# Editing a nanobody against a histidine kinase

The starting design is a nanobody modelled against a helical surface of a histidine kinase.

Target sequence: MIEKQFIKEDVPVAKVKIQSAEELMLLAHQALKDGDYDELASLAGSIRNISEDLVRMNNLGKLIEVASKLQKKSGVRLELVTRTERTETIEY

Starting nanobody: QLQLVESGGGLVQAGGSMRLSCAASGTSGLKYAGWHRQAPGKQRELVAKIYKGRIILDDSVKGRFTISRDNTKNTVYLQMNSLKVEDTAVYYCAAIDANPNLELYWGQGTQVTVSS

Numbering runs sequentially along each chain, not by an antibody scheme. The nanobody's K31, K49, K52 and R54 pair with the target's acidic E23, D34, D36 and E39, while its Y32, Y51, L102 and L104 cover target leucines. All structures and binding effects here, however plausible, are computed rather than measured.

Each trial edits the template, the best design so far, and is compared with it.

## Trial 1: Y51I + K52N

Q: In CDR2, Y51 rests on target L27 and hydrogen-bonds to E39, while K52 pairs with target D34 and D36. What do isoleucine and asparagine do here?

A: They are predicted to diminish binding sharply, and no reliable pose emerges. Removing a hydroxyl and a positive charge probably weakens the hold on this acidic patch.

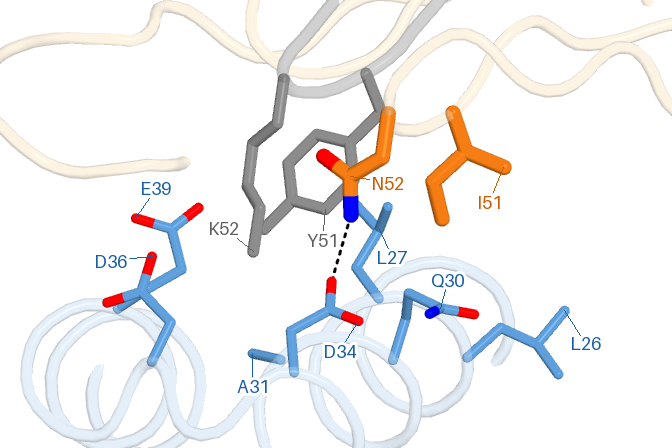
Y51I + K52N near target L27, D34, D36 and E39, with old side chains gray, new ones orange and target residues blue. Only one of the repeated predictions is pictured each time, with dashes for its possible hydrogen bonds; the discussion ignores those that don't recur across predictions.

## Trial 2: Y51W + R54A + I96F

Q: Y51 touches target L27 and E39, R54 pairs with target D34, and CDR3's I96 grazes target L24 and L27. What follows from tryptophan, alanine and phenylalanine?

A: Predicted binding diminishes. The pose is uncertain, so crowding by the larger rings is only a possible explanation.

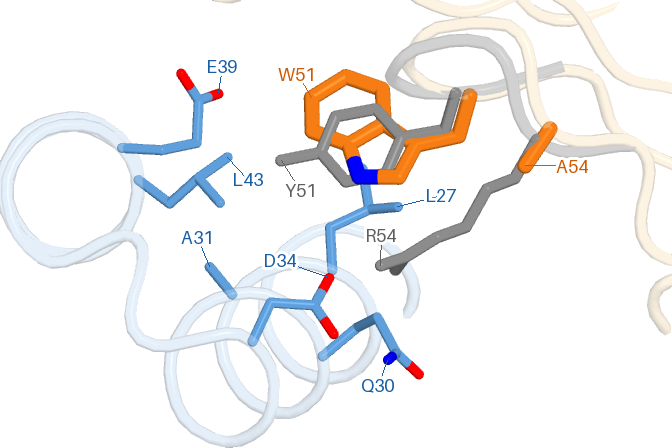
Y51W + R54A near target L27, D34 and E39.

## Trial 3: R54K + L102K

Q: R54 forms a salt bridge with target D34. In CDR3, L102 lies against target S42 and L43, its backbone bonding to target S46. What if both become lysine?

A: This is predicted to boost binding, and it becomes the template. K54 has no lasting contact, while K102 keeps only the backbone bond. Binder K31 and N101 gain hydrogen bonds to target S42, and E103 meets target I50, perhaps outweighing the lost contacts.

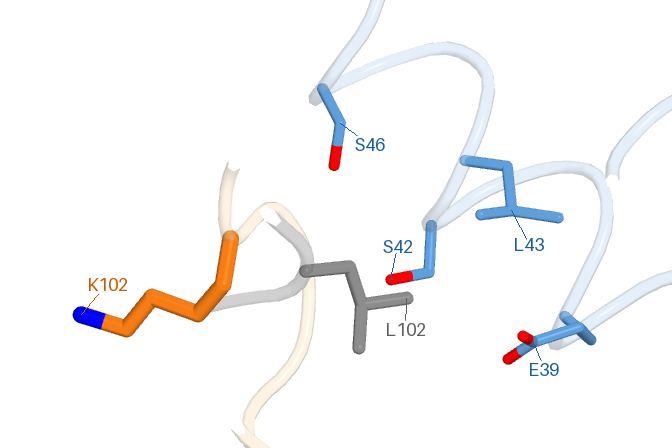
L102K near target E39, S42, L43 and S46.

## Trial 4: K54R + L57Y

Q: Neither K54 nor L57, both in CDR2, touches the target consistently. Do arginine and tyrosine make a difference?

A: Predicted binding is about the same, so the template stays. R54 reaches target Q30 and D34, and Y57 makes no lasting contact. The binder's loosened contacts with target E39 and S42 may offset the restored salt bridge.

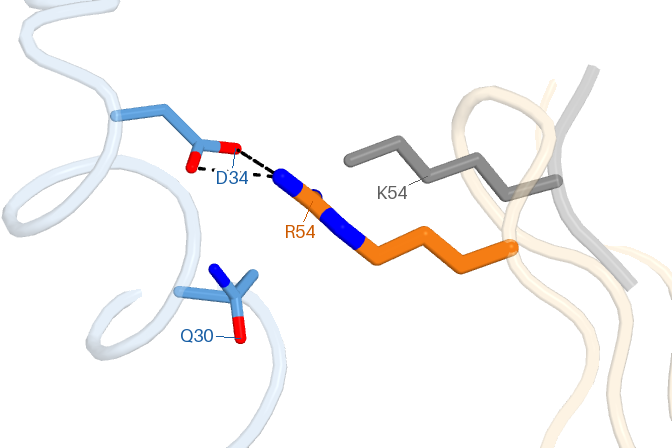
K54R near target Q30 and D34.

## Trial 5: Y32F + Y51W + I96P

Q: CDR1's Y32 hydrogen-bonds to target E23, and Y51 to target E39. Both lean on target L27, which I96 only brushes. How do phenylalanine, tryptophan and proline fare?

A: Together they are predicted to diminish binding greatly, leaving no dependable pose. Losing both hydroxyls may be costly, and proline could distort CDR3.

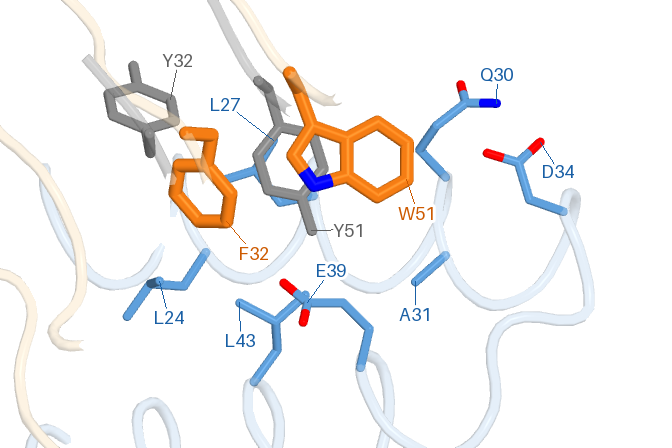
Y32F + Y51W near target L24, L27 and E39.

## Trial 6: N101D + L104E

Q: In CDR3, N101 makes a backbone hydrogen bond with target S42, and L104 sits against target S20 and E23. What if both turn acidic?

A: Binding is predicted to diminish steeply. No pose is trustworthy, but repulsion between the new glutamate and target E23 is plausible.

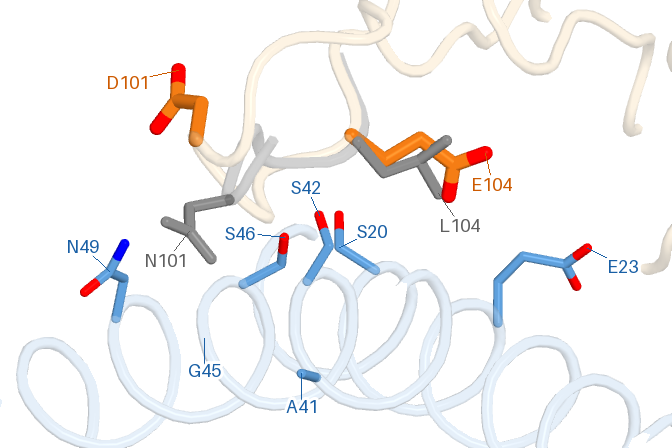
N101D + L104E laid onto the template's pose, near target S20, E23 and S42.

## Trial 7: Y32V + K52P

Q: Y32 contacts target E23 and L27, and K52 pairs with target D36. What happens with valine and proline?

A: The pair is predicted to diminish binding severely, and the placement is unresolved. Neither side chain can bond to a carboxylate, which may explain the loss.

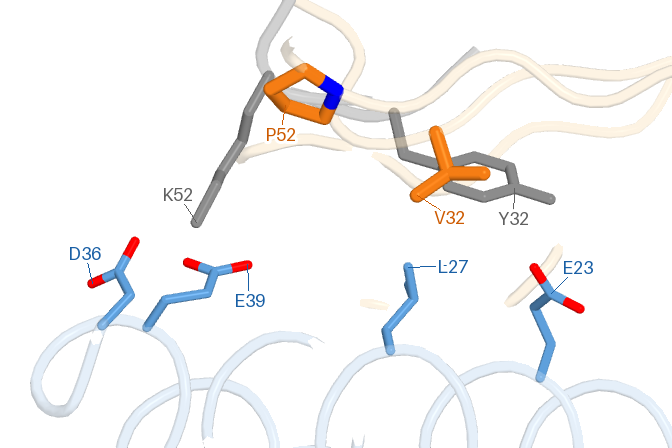
Y32V + K52P near target E23, L27, D36 and E39.

## Trial 8: L57Y + N101P + K102L

Q: L57 has no regular target partner, while N101 and K102 make backbone bonds with target S42 and S46, respectively. What do tyrosine, proline and a return to leucine bring?

A: The three are predicted to boost binding and carry forward into the template. L102 nestles against target E39, S42 and L43, with backbone bonds to S42 and S46. Y51 adds target Q30, and K52 adds target E39. P101 only skims target S42, and Y57 stays unengaged. Leucine's packing and a loop stiffened by proline may both contribute.

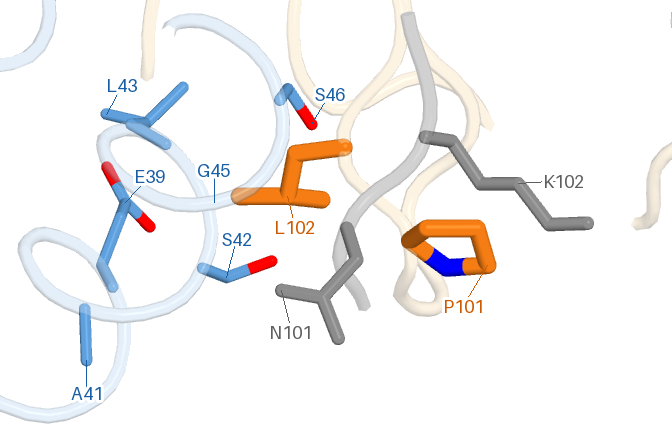
N101P + K102L near target E39, S42, L43 and S46.

## Trial 9: K49V + K54N

Q: In CDR2, K49 forms a salt bridge with target E23, and K54 grazes target Q30. What if neutral valine and asparagine replace them?

A: This is predicted to diminish binding. Neither new residue holds a contact, and K31 and Y51 lose packing against target E39. The missing salt bridge is a likely contributor.

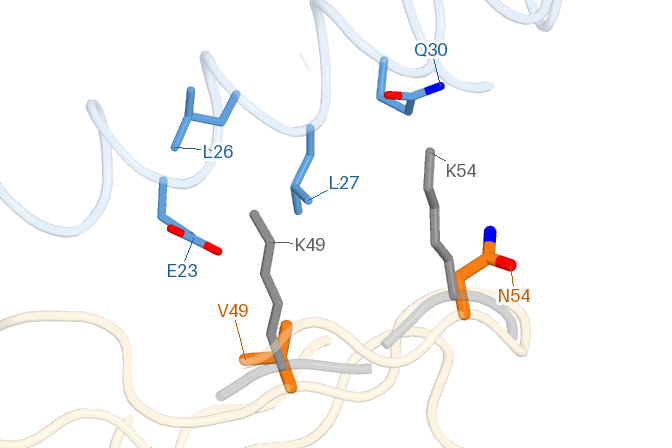
K49V + K54N near target E23, L27 and Q30.

## Trial 10: K31N + L102H

Q: CDR1's K31 pairs with target E39, and L102 fits against target E39, S42 and L43. How do asparagine and histidine compare?

A: Predicted binding diminishes greatly. N31 disengages, and H102 bonds to target S42 and S46 without leucine's packing. Target E39 loses its salt bridges to binder positions 31 and 52, which probably adds to the cost.

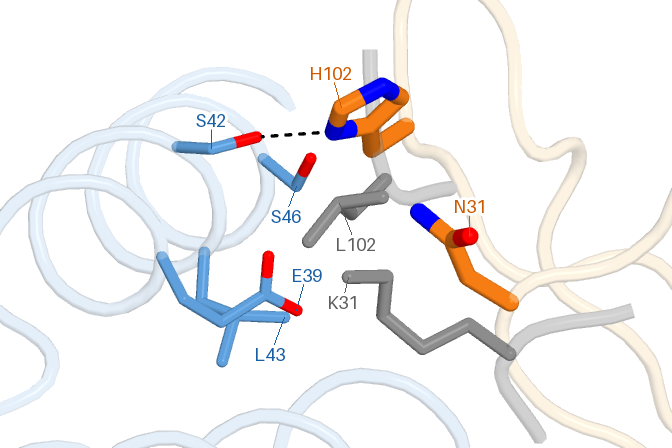
K31N + L102H near target E39, S42, L43 and S46.

## Trial 11: Y32F + L104H

Q: Y32 hydrogen-bonds to target E23, and L104 covers target S20, E23 and L24. What comes of phenylalanine and histidine?

A: They are predicted to diminish binding sharply. Both retain their packing, and H104 adds hydrogen bonds to target S20 and E23. However, that glutamate loses the binder's Y32 hydroxyl and K49 salt bridge, and new bonds from binder H104 and H36 seem poor substitutes.

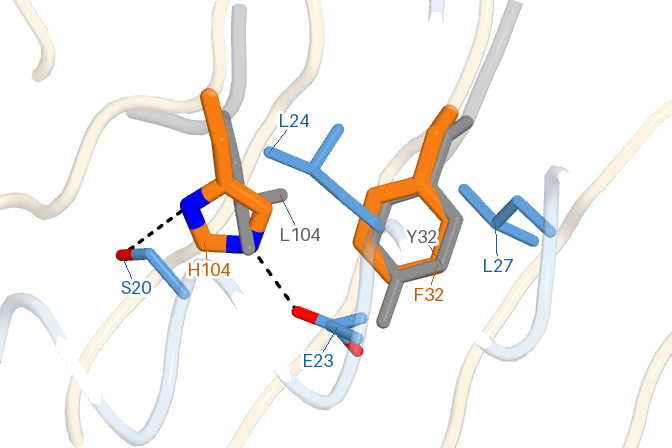
Y32F + L104H near target S20, E23, L24 and L27.

## Trial 12: Y51K + L102K

Q: Y51 spans target L27, Q30 and E39, and L102 meets target E39, S42 and L43. What does lysine do at both sites?

A: Binding is predicted to diminish heavily, with no convincing pose. Since trial 3 accommodates K102, suspicion falls on losing the tyrosine, though that edit is not tested alone.

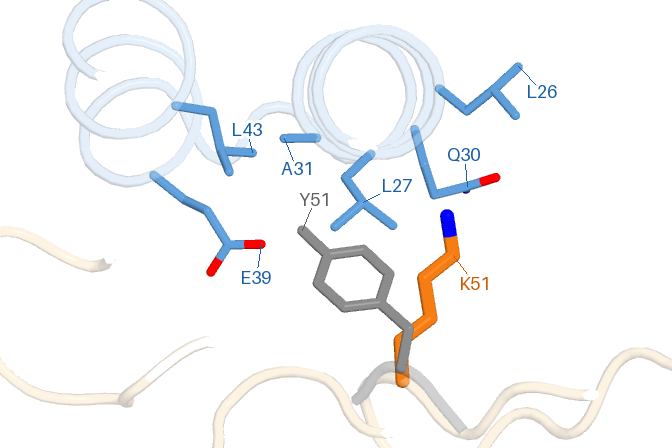
Y51K laid onto the template's pose, near target L27, Q30 and E39.

## Trial 13: Y51V + L102V + L104W

Q: Y51, L102 and L104 cover target L27, L43 and L24, respectively. What if the first two shrink and the third grows?

A: The combination is predicted to diminish binding greatly. No clear pose explains why, but the valines may fall short and tryptophan may crowd the helix.

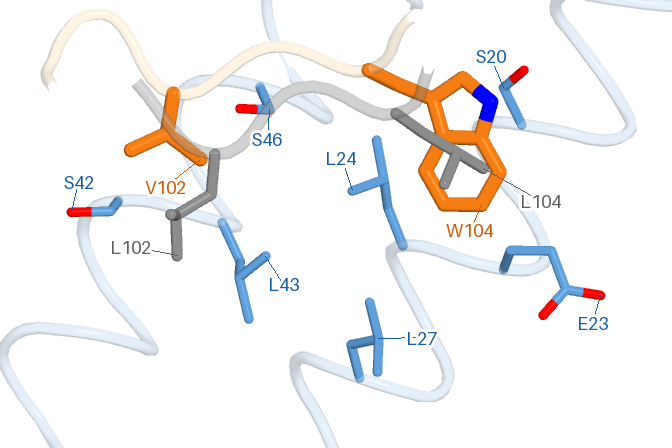
L102V + L104W near target S20, L24, S42 and L43.

## Trial 14: Y32L + P100T

Q: Y32 engages target E23 and L27, while CDR3's P100 brushes target S42. How do leucine and threonine fare?

A: Predicted binding diminishes steeply. L32 keeps only target L27, T100 has no stable partner, and framework H36 slips off target E23. Weaker engagement of that glutamate is a likely cause.

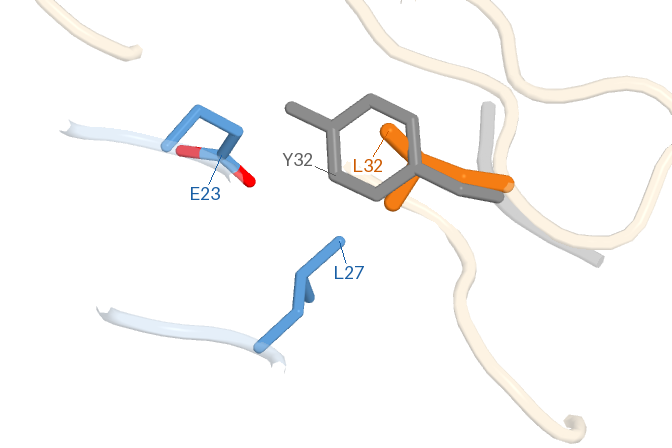
Y32L near target E23 and L27.

## Trial 15: Y32F + L102D + L104Y

Q: Y32 bonds to target E23, L102 adjoins target E39 and L43, and L104 covers target S20, E23 and L24. What do phenylalanine, aspartate and tyrosine change?

A: They are predicted to diminish binding severely. Y104 preserves the packing, but F32 loses target E23. D102 bonds to target S42 yet sits near the like-charged target E39, which parts from binder K52. Repulsion and the missing hydroxyl could both matter.

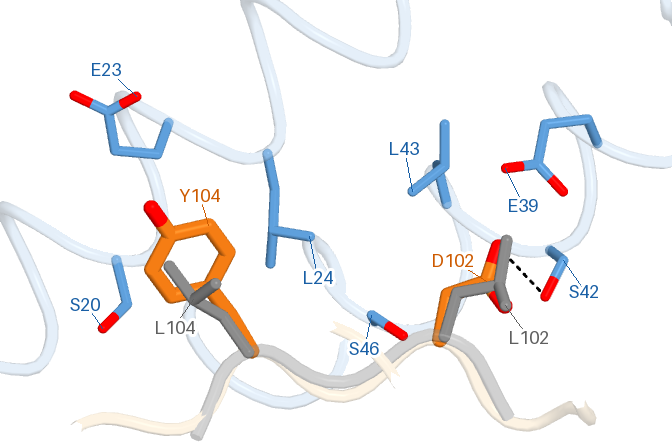
L102D + L104Y near target E23, L24, E39 and S42.

## Trial 16: K31Y + E103S + L104K

Q: K31 pairs with target E39, CDR3's E103 skims target S46, and L104 rests on target S20, E23 and L24. What follows from tyrosine, serine and lysine?

A: Binding is predicted to diminish greatly, and the pose is unsettled. Removing a salt bridge while putting charge beside target L24 may be responsible.

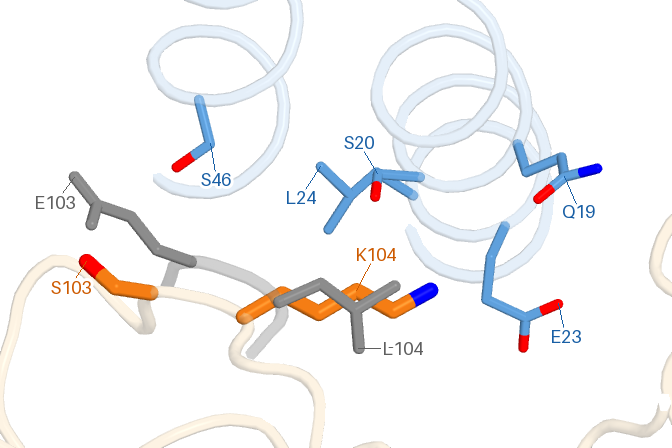
E103S + L104K laid onto the template's pose, near target S20, E23, L24 and S46.

## The resulting design: R54K + L57Y + N101P

The best design comes from trial 8. Relative to the start, it is predicted to boost binding greatly, with moderate confidence in the modelled interface. None of its three changed residues makes a firm target contact, so their benefit may be indirect.

Final sequence: QLQLVESGGGLVQAGGSMRLSCAASGTSGLKYAGWHRQAPGKQRELVAKIYKGKIIYDDSVKGRFTISRDNTKNTVYLQMNSLKVEDTAVYYCAAIDANPPLELYWGQGTQVTVSS

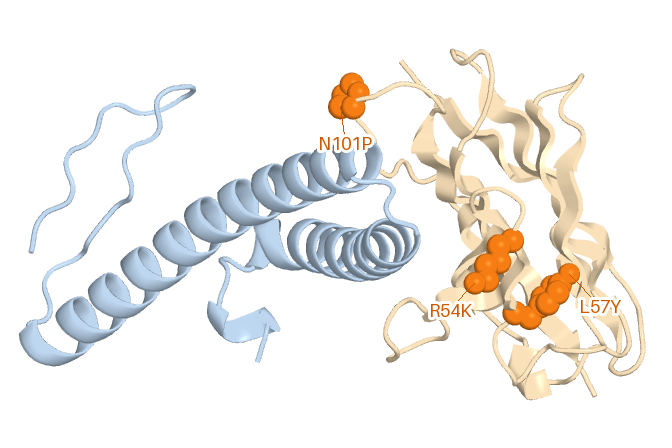
The final complex, with the target pale blue, the binder pale orange and the side chains of R54K + L57Y + N101P as orange spheres.

## What this target wants

The predictions favor lysines at binder positions 31, 49 and 52, facing target E23, D34, D36 and E39. They favor tyrosines at 32 and 51, whose rings cover target L27 while their hydroxyls reach acids. Leucine suits 102 and 104, over target L43 and L24, although 102 can accommodate lysine. Framework H36, R44 and W106, never varied, complete the interface at target E23, Q19 and S20.

Because the edits come in groups, single-position lessons are inferences. The predictions argue against replacing either tyrosine, removing the paired lysines, or placing acids at 102 or 104, and they leave more freedom at binder positions 54 and 57.